# Mutations in a nanobody designed against a peptidase A2 domain-containing protein

The target was a peptidase A2 domain-containing protein, with this sequence: MRFPYQRDRSSLFGEIYRPVVEFEVHVNGGWIPIVAILDSGADITLLPKSFLDAFGFEPRKEEVKEVRGIGEGRIPVVIKTIRLRLCGVELDAKVAIALVEDVPYLLGREDIFDKFKILFFQARKEVVITPL

The starting nanobody, numbered sequentially and not by an antibody scheme, was: QVQLVESGGGMVQPGGSLRLSCAASGFNFRFYPMSWVRRAPGKGPEWVSSITGAINVTLYADSVKGRFTISRDNAKNTLYLQMNSLKPEDTALYYCAKASFGGIHDLTDWGQGTQVTVSS

In silico complex, binder last:
């Protein structure tokens, strides 16, 4: 499946193009489409705080971990397994759900990248994802 | 091309109401967080409210909480701000803004704004 890069802004470079992919998450008996930056440098998928309520997760203090965000900050998260569908493949994946809303949407490697052939065509500004 | 066009501003007495609209085009509106930002005379931009794209979570600045309501209609590619119990300090140019995937405060595209004037 081919995903065109999405126009975005960078504090360093102004207008840029990022590898953004569309997928679905299973919430309350239904599939909700979302987009995220496809990030081969992210160990784990990152979603903002609002997904805690959406999945019905109530985090406990002992469940809170920190992950290194883009830049210098550390982000408090909880790790949860969710059901997602990418390029027609349903899978369960561990994700980090941040305890703050102001974080990027990242699709990371854990439980996901092993299921696909992923091709970044930077010069064509597209990502191609093929199930294995 | 991202385009954001605000409307619905005007002059209103204190205690009055206005509903702002923002027509969006040139991007997949339903996926992106959207914000209202205002600029009062002689001041820099002030964040007012945001709504997430995926699950429609709403966030408000303390100064407007309980008086303003942000909403979106993804079928019409339209963002709304219902402003009630308006005060003179709400007088500003109100901008619709699209966030980046870097976070809801990482605003990449703005409209030209719609003027709201609250005066007795």
């Amino acid at each position: 499946m081919r995903f065109p890069y999405q126009r975005d802004r960078s504090s360093l470079f102004g207008e840029i193009y990022r590898p953004v992919v569309e997928f679905e998450v299973h919430v309350n008996g239904g599939w909700i489409p979302i987009v995220a930056i496809l990030d081969s440098g992210a160990d784990i998928t990152l979603l903002p705080k609002s997904f805690l309520d959406a999945f019905g997760f109530e985090p406990r203090k002992e469940e809170v971990k920190e992950v290194r965000g883009i830049g210098e900050g550390r982000i408090p998260v909880v790790i949860k397994t969710i059901r997602l569908r990418l390029c027609g493949v349903e899978l369960d994946a561990k994700v980090a759900i941040a305890l703050v809303e102001d974080v990027p949407y990242l699709l990371g490697r854990e439980d996901i990248f092993d299921k696909f052939k992923i091709l970044f065509f930077q010069a064509r500004k597209e990502v191609v994802i093929t199930p294995l | 091309q991202v385009q954001l066009v605000e409307s619905g501003g005007g002059m209103v007495q204190p205690g009055g109401s206005l509903r702002l609209s923002c027509a969006a085009s040139g991007f997949n509106f339903r996926f992106y967080p959207m914000s209202w930002v205002r600029r009062a005379p002689g001041k820099g931009p002030e964040w007012v409210s945001s709504i997430t794209g995926a699950i429609n979570v709403t966030l408000y600045a303390d100064s407007v909480k309980g008086r303003f309501t942000i909403s979106r209609d993804n079928a019409k590619n339209t963002l709304y701000l219902q402003m009630n119990s308006l005060k003179p300090e709400d007088t500003a140019l109100y901008y619709c803004a699209k966030a980046s995937f870097g976070g809801i405060h990482d605003l990449t595209d703005w409209g030209q704004g719609t003027q709201v004037t609250v005066s007795s």

All structures and effects described here are computational predictions, and real binding may differ.

Round 1. The binder was mutated from H to R at position 105, in CDR3, where the histidine lay against target D102 and shared a backbone hydrogen bond with it. The mutation was predicted to be neutral, so the starting design remained the reference, meaning the best design so far. R105 only grazed D102, and binder I104 lost contact with target E101, while binder S100 gained a hydrogen bond to target D8. A positive charge beside an acid evidently did not guarantee a salt bridge.

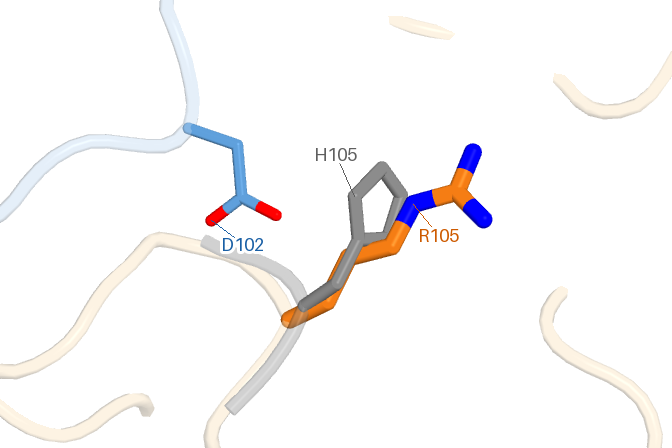
H to R at position 105 beside target D102, with the old side chain in gray, the new one in orange and the target in blue. Here and below, any dashes link polar atoms that lie close in one sampled model; the text goes by what most predictions agree on, which may be fewer bonds.

Round 2. CDR3 was changed from G to R at position 103, where the glycine had brushed target D102 and V103. Computed binding stayed about level, and the reference was kept. The arginine formed a salt bridge with target E72 and rested on target P104, and binder S100 gained a hydrogen bond to target D8. However, binder V2, I104 and H105 lost their packing against target R7, E101 and D102, respectively, so gains and losses may have cancelled.

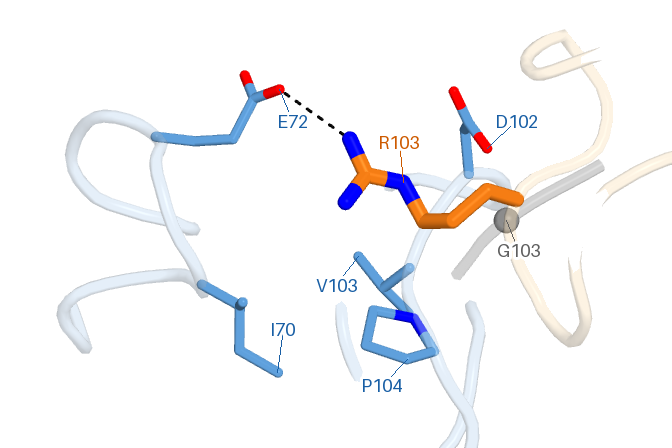
G to R at position 103, with target I70, E72, D102, V103 and P104.

Round 3. In CDR1, F to R at position 31 replaced a ring that covered target E22, P33, I34 and V35. The variant was a poorer predicted binder and was set aside. It could not be placed reliably on the target, so its contacts were unknown. A flexible, charged side chain was probably a poor substitute for a ring on these largely nonpolar strand residues.

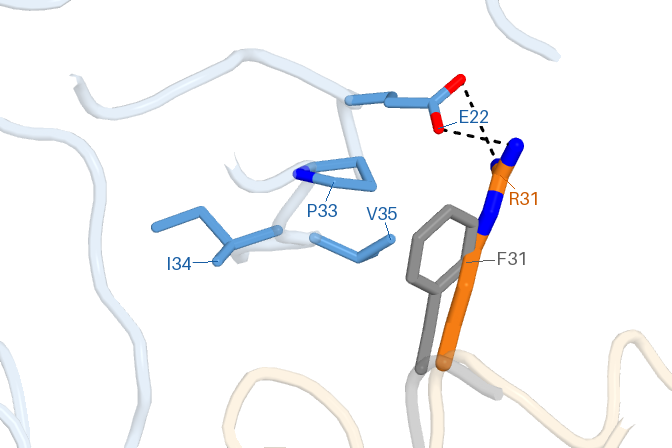
F to R at position 31, with target E22, P33, I34 and V35.

Round 4. The mutation F to W at position 31 enlarged the binder's ring over target E22, P33, I34 and V35. It was predicted to be harmless but no help, and F31 stayed. The tryptophan kept target E22 and V35, reached Q6 and hydrogen-bonded to E22, but gave up P33 and I34. Binder V2 also came away from target R7. Either aromatic ring seemed able to cover this patch adequately, despite their different footprints.

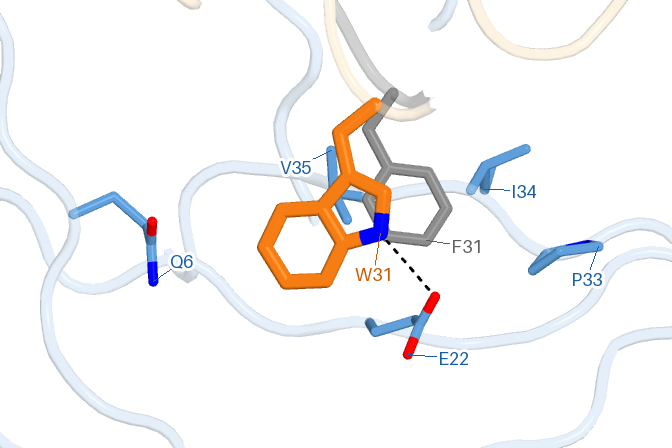
F to W at position 31, with target Q6, E22, P33, I34 and V35.

Round 5. CDR3 was mutated from F to L at position 101. The phenylalanine had sat on target V20, V35 and I37, with a backbone hydrogen bond to target D8. Computed binding went up sharply, and this variant became the reference. The leucine kept those nonpolar partners, added target A36 and Y105, and exchanged the D8 bond for a backbone-to-backbone hydrogen bond with Y105. Its smaller, branched side chain probably fitted the hydrophobic surface better and let the main chains meet. The gain came even though binder V2 left target R7 and binder D106 lay near the like-charged target D8.

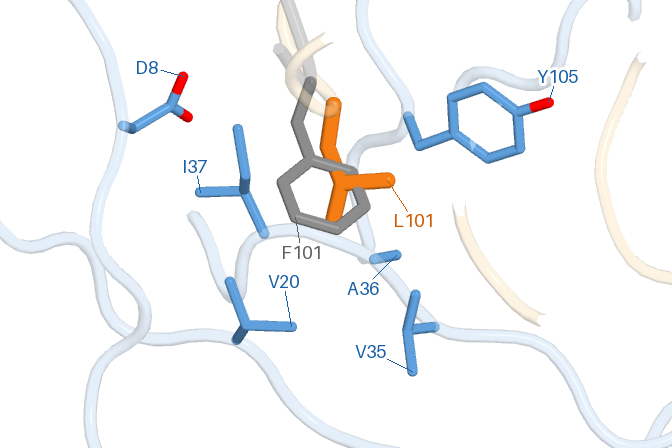
F to L at position 101, with target D8, V20, V35, A36, I37 and Y105.

Round 6. G to L at position 102 added a side chain where CDR3 had made only glancing contact with target R18, V103 and P104. This was predicted to improve binding, and L102 joined L101 in the reference. The new leucine leaned on target R18, plausibly covering the nonpolar stem of the arginine. Binder D106 also moved clear of target D8, and binder I55 picked up contact with target I32, either of which may have contributed.

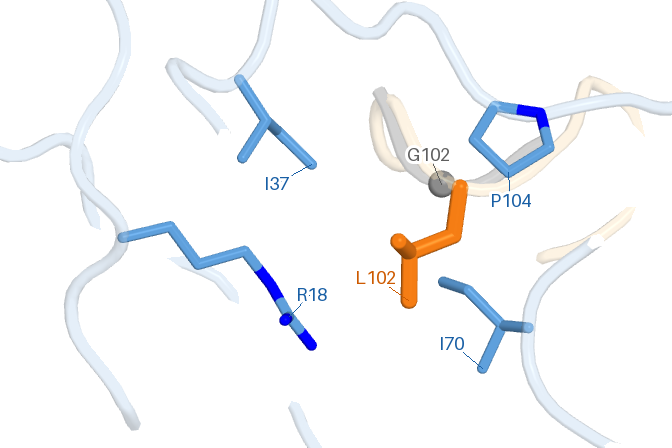
G to L at position 102, with target R18, I37, I70 and P104.

Round 7. In CDR2, T to H at position 52 replaced a residue just within reach of target S50, E101 and Y105. The mutation was predicted to be deleterious and was dropped. Yet the histidine packed against target P48, S50 and Y105 and hydrogen-bonded to S50, E101 and Y105. Binder P33 also met target Y105, while binder I55 lost target I32. These mostly added contacts did not explain the result, though fitting a ring here may have strained the loop.

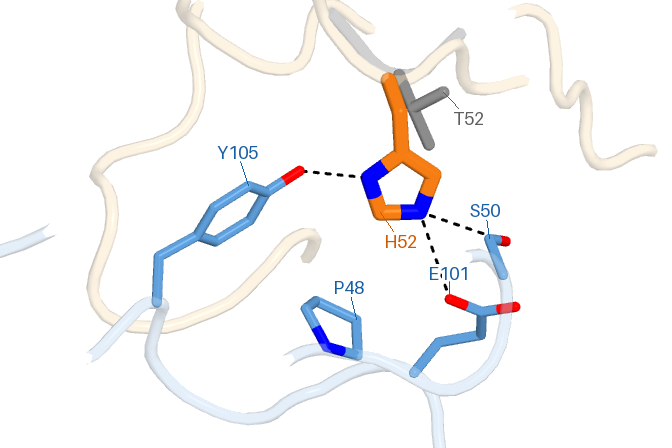
T to H at position 52, with target P48, S50, E101 and Y105.

Round 8. H to S at position 105 shortened the CDR3 residue that rested on target D102 and had a backbone hydrogen bond to it. Computed binding hardly moved, leaving the reference as it was. Serine preserved the backbone bond and replaced the packing with another hydrogen bond to D102, while binder L59 lost touch with target E101. The histidine ring therefore appeared dispensable.

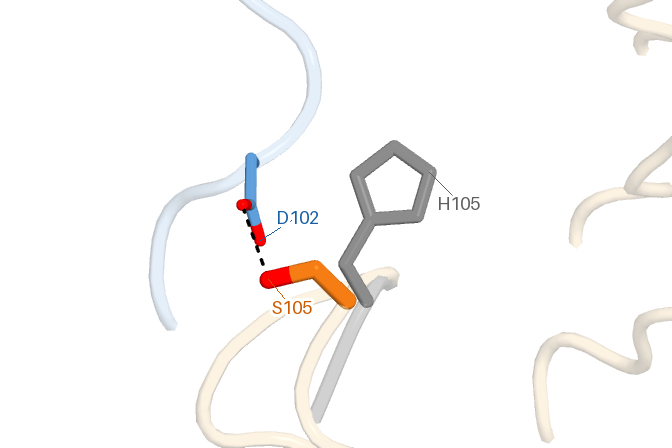
H to S at position 105, with target D102.

Round 9. L to K at position 101 introduced a charge where the binder's leucine nestled among target V20, V35, A36, I37 and Y105 and bonded to the Y105 backbone. The variant was a far poorer predicted binder, so L101 was retained. Lysine held the backbone bond and still touched V35, I37 and Y105, but lost V20 and A36, and binder I55 lost target S50. The likely costs were a looser fit and the removal of water from a charged group with no acidic partner.

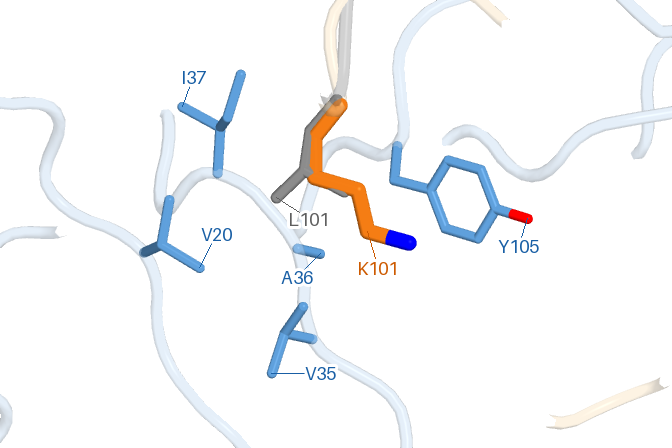
L to K at position 101, with target V20, V35, A36, I37 and Y105.

Round 10. The binder was changed from H to K at position 105, where histidine engaged target D102 through packing and a backbone hydrogen bond. The predicted effect was neutral, and the reference stood. Lysine reproduced both interactions without forming a salt bridge. With H, R, S and K all faring alike, side-chain identity seemed to matter little beside this target loop.

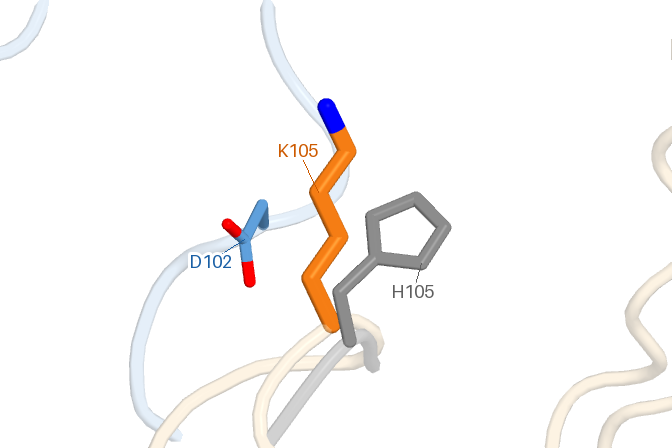
H to K at position 105, with target D102.

Round 11. S to H at position 100 put a ring in place of a small CDR3 residue that scarcely reached target D8. Computed binding went down steeply, and the serine was kept. The histidine packed against and hydrogen-bonded to target D8 and R18, while binder L102 moved off R18 and onto target I37 and P104. The ring may have crowded the space around R18 and displaced a more useful interaction.

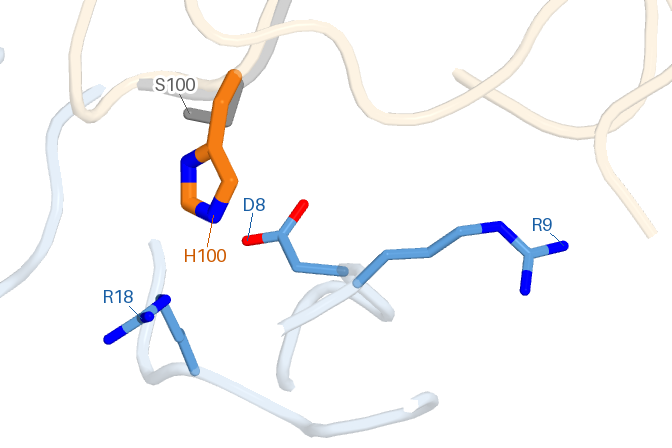
S to H at position 100, with target D8, R9 and R18.

Round 12. I to G at position 55 removed the CDR2 side chain that lay between target I32, on a strand, and the helical residues S50, F51 and A54. This was predicted to impair binding severely and was not carried forward. Glycine made no lasting contact with the target, and a new salt bridge from binder R30 to target E22 did not compensate. The isoleucine probably served as a hydrophobic anchor, and glycine may also have loosened the loop.

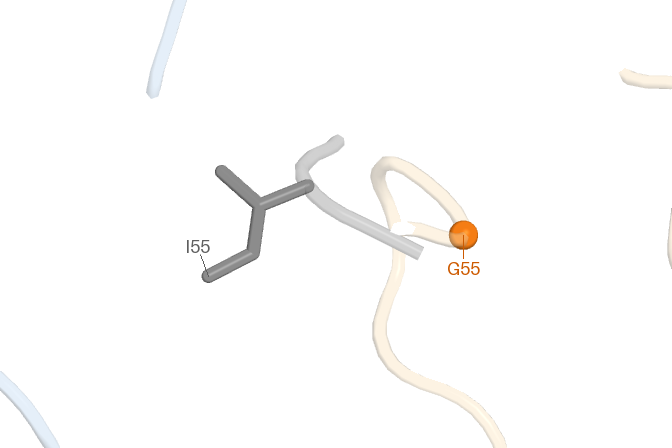
I to G at position 55, with the old binder laid onto the new pose and no target residue close enough to draw.

Round 13. F to L at position 31 substituted an aliphatic side chain for the CDR1 ring on target E22, P33, I34 and V35. The change was predicted to be harmful, so the reference kept F31. Leucine reached E22, P33 and V35 but not I34, although binder Y32 gained target V35 and binder L102 gained target I37. Hydrophobicity alone seemed insufficient here. The same substitution had helped at position 101, which suggested that local shape decided between ring and branch.

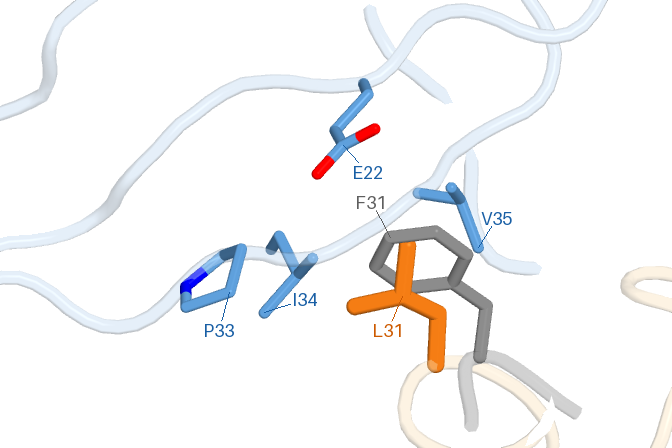
F to L at position 31, with target E22, P33, I34 and V35.

Round 14. F to G at position 31 took away the binder side chain spanning target E22, P33, I34 and V35. Computed binding went down, and the variant was discarded. Glycine retained only a faint contact with V35, and the neighbouring binder R30 settled against target P33. That rearrangement apparently could not replace the surface the ring had buried.

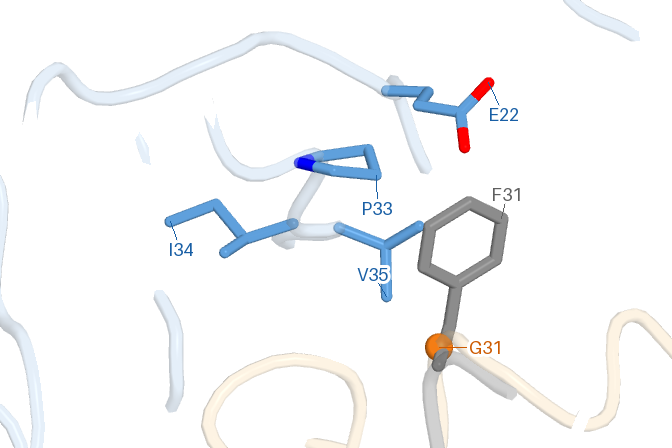
F to G at position 31, with target E22, P33, I34 and V35.

Round 15. CDR3 was mutated from D to Y at position 109, where the aspartate formed a salt bridge with target R9 in the reference. The mutation was predicted to be beneficial, and the reference now carried Y109 along with L101 and L102. The tyrosine lay against target D8 and R9, and binder T108 gained packing against D8. Salt bridges exposed to water often contribute little, so a broad ring along this polar strand may have been worth more than the charge pair.

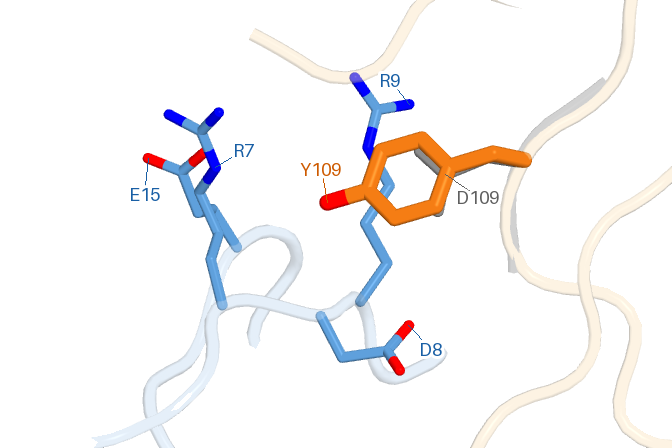
D to Y at position 109, with target R7, D8, R9 and E15.

Round 16. T to A at position 108 trimmed a CDR3 residue that hydrogen-bonded to target D8 and pressed against D8 and R9. The result was a poorer predicted binder, and T108 stayed. Alanine only skimmed those residues, and the salt bridge between binder K98 and target D8 disappeared as well. The threonine probably helped organize a small polar network around D8, which a methyl group could not sustain.

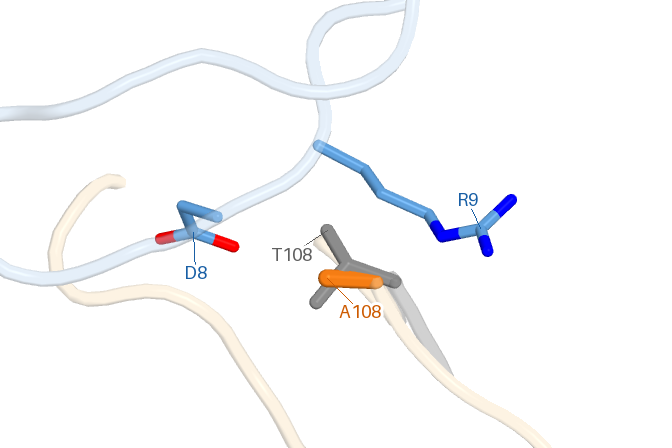
T to A at position 108, with target D8 and R9.

Round 17. S to Y at position 100 replaced the binder serine that lightly touched target D8 and R18. It was predicted to be strongly deleterious, and the reference was unchanged. The tyrosine contacted target Q6, D8, R18, V20 and I37 and hydrogen-bonded to D8, but the nanobody shifted on the target. Binder N28 gained packing and a hydrogen bond with target E22, and binder R30 a salt bridge with target E24, whereas binder F31, I55 and L59 lost target V35, A54 and E101, respectively. As with histidine, a large side chain seemed to fit here only by disturbing other contacts.

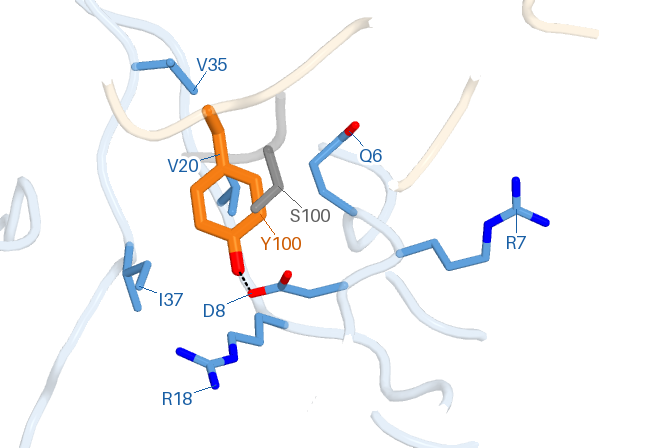
S to Y at position 100, with the old binder laid onto the new pose and target Q6, R7, D8, R18, V20, V35 and I37 drawn.

Round 18. F to K at position 31 exchanged the CDR1 ring on target E22, P33, I34 and V35 for a positively charged chain. This was predicted to impair binding and was not adopted. Lysine formed a salt bridge with E22 and packed against E22 and V35, but left P33 and I34. The charge pair apparently did not repay the loss of the broad aromatic surface.

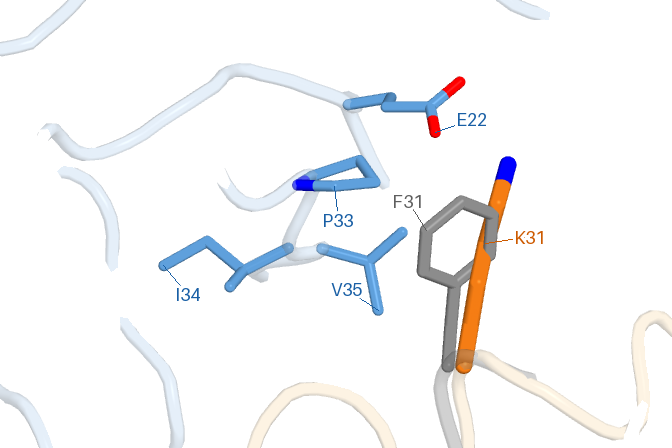
F to K at position 31, with target E22, P33, I34 and V35.

The best design overall was the reference established in round 15, combining F to L at position 101, G to L at position 102 and D to Y at position 109. It was a far better predicted binder than the start, and its interface was modelled with confidence.

Its sequence was: QVQLVESGGGMVQPGGSLRLSCAASGFNFRFYPMSWVRRAPGKGPEWVSSITGAINVTLYADSVKGRFTISRDNAKNTLYLQMNSLKPEDTALYYCAKASLLGIHDLTYWGQGTQVTVSS

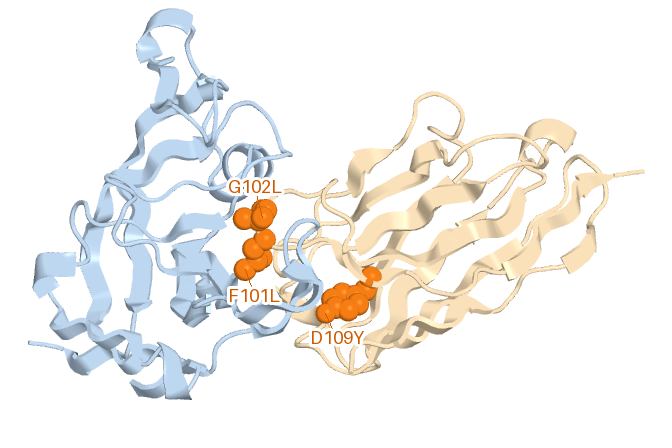
The whole final complex, with the target in pale blue, the binder in pale orange and the side chains that differ from the start as orange spheres.

Against this target, the predictions favored hydrophobic side chains matched in shape to each patch. Binder position 101 did best with leucine on target V20, V35, A36, I37 and Y105, together with a backbone hydrogen bond to Y105. Binder position 31 called for an aromatic ring, F or W, over target E22 and V35, and position 55 for a nonpolar side chain such as isoleucine between target I32 and the nearby helix. On the charged target strands, the favored arrangement placed binder L102 on R18, binder T108 and Y109 on D8 and R9, and binder K98 in a salt bridge with D8. Binder I104 and H105 held target D102 through backbone hydrogen bonds, and position 105 accepted every side chain tried.

The predictions argued against a positive charge at binder position 31 or 101, against stripping down the side chains at 31, 55 or 108, and against bulky rings in place of T52 or, especially, S100. Extra hydrogen bonds and salt bridges did not by themselves raise computed binding, particularly when they came at the expense of existing packing.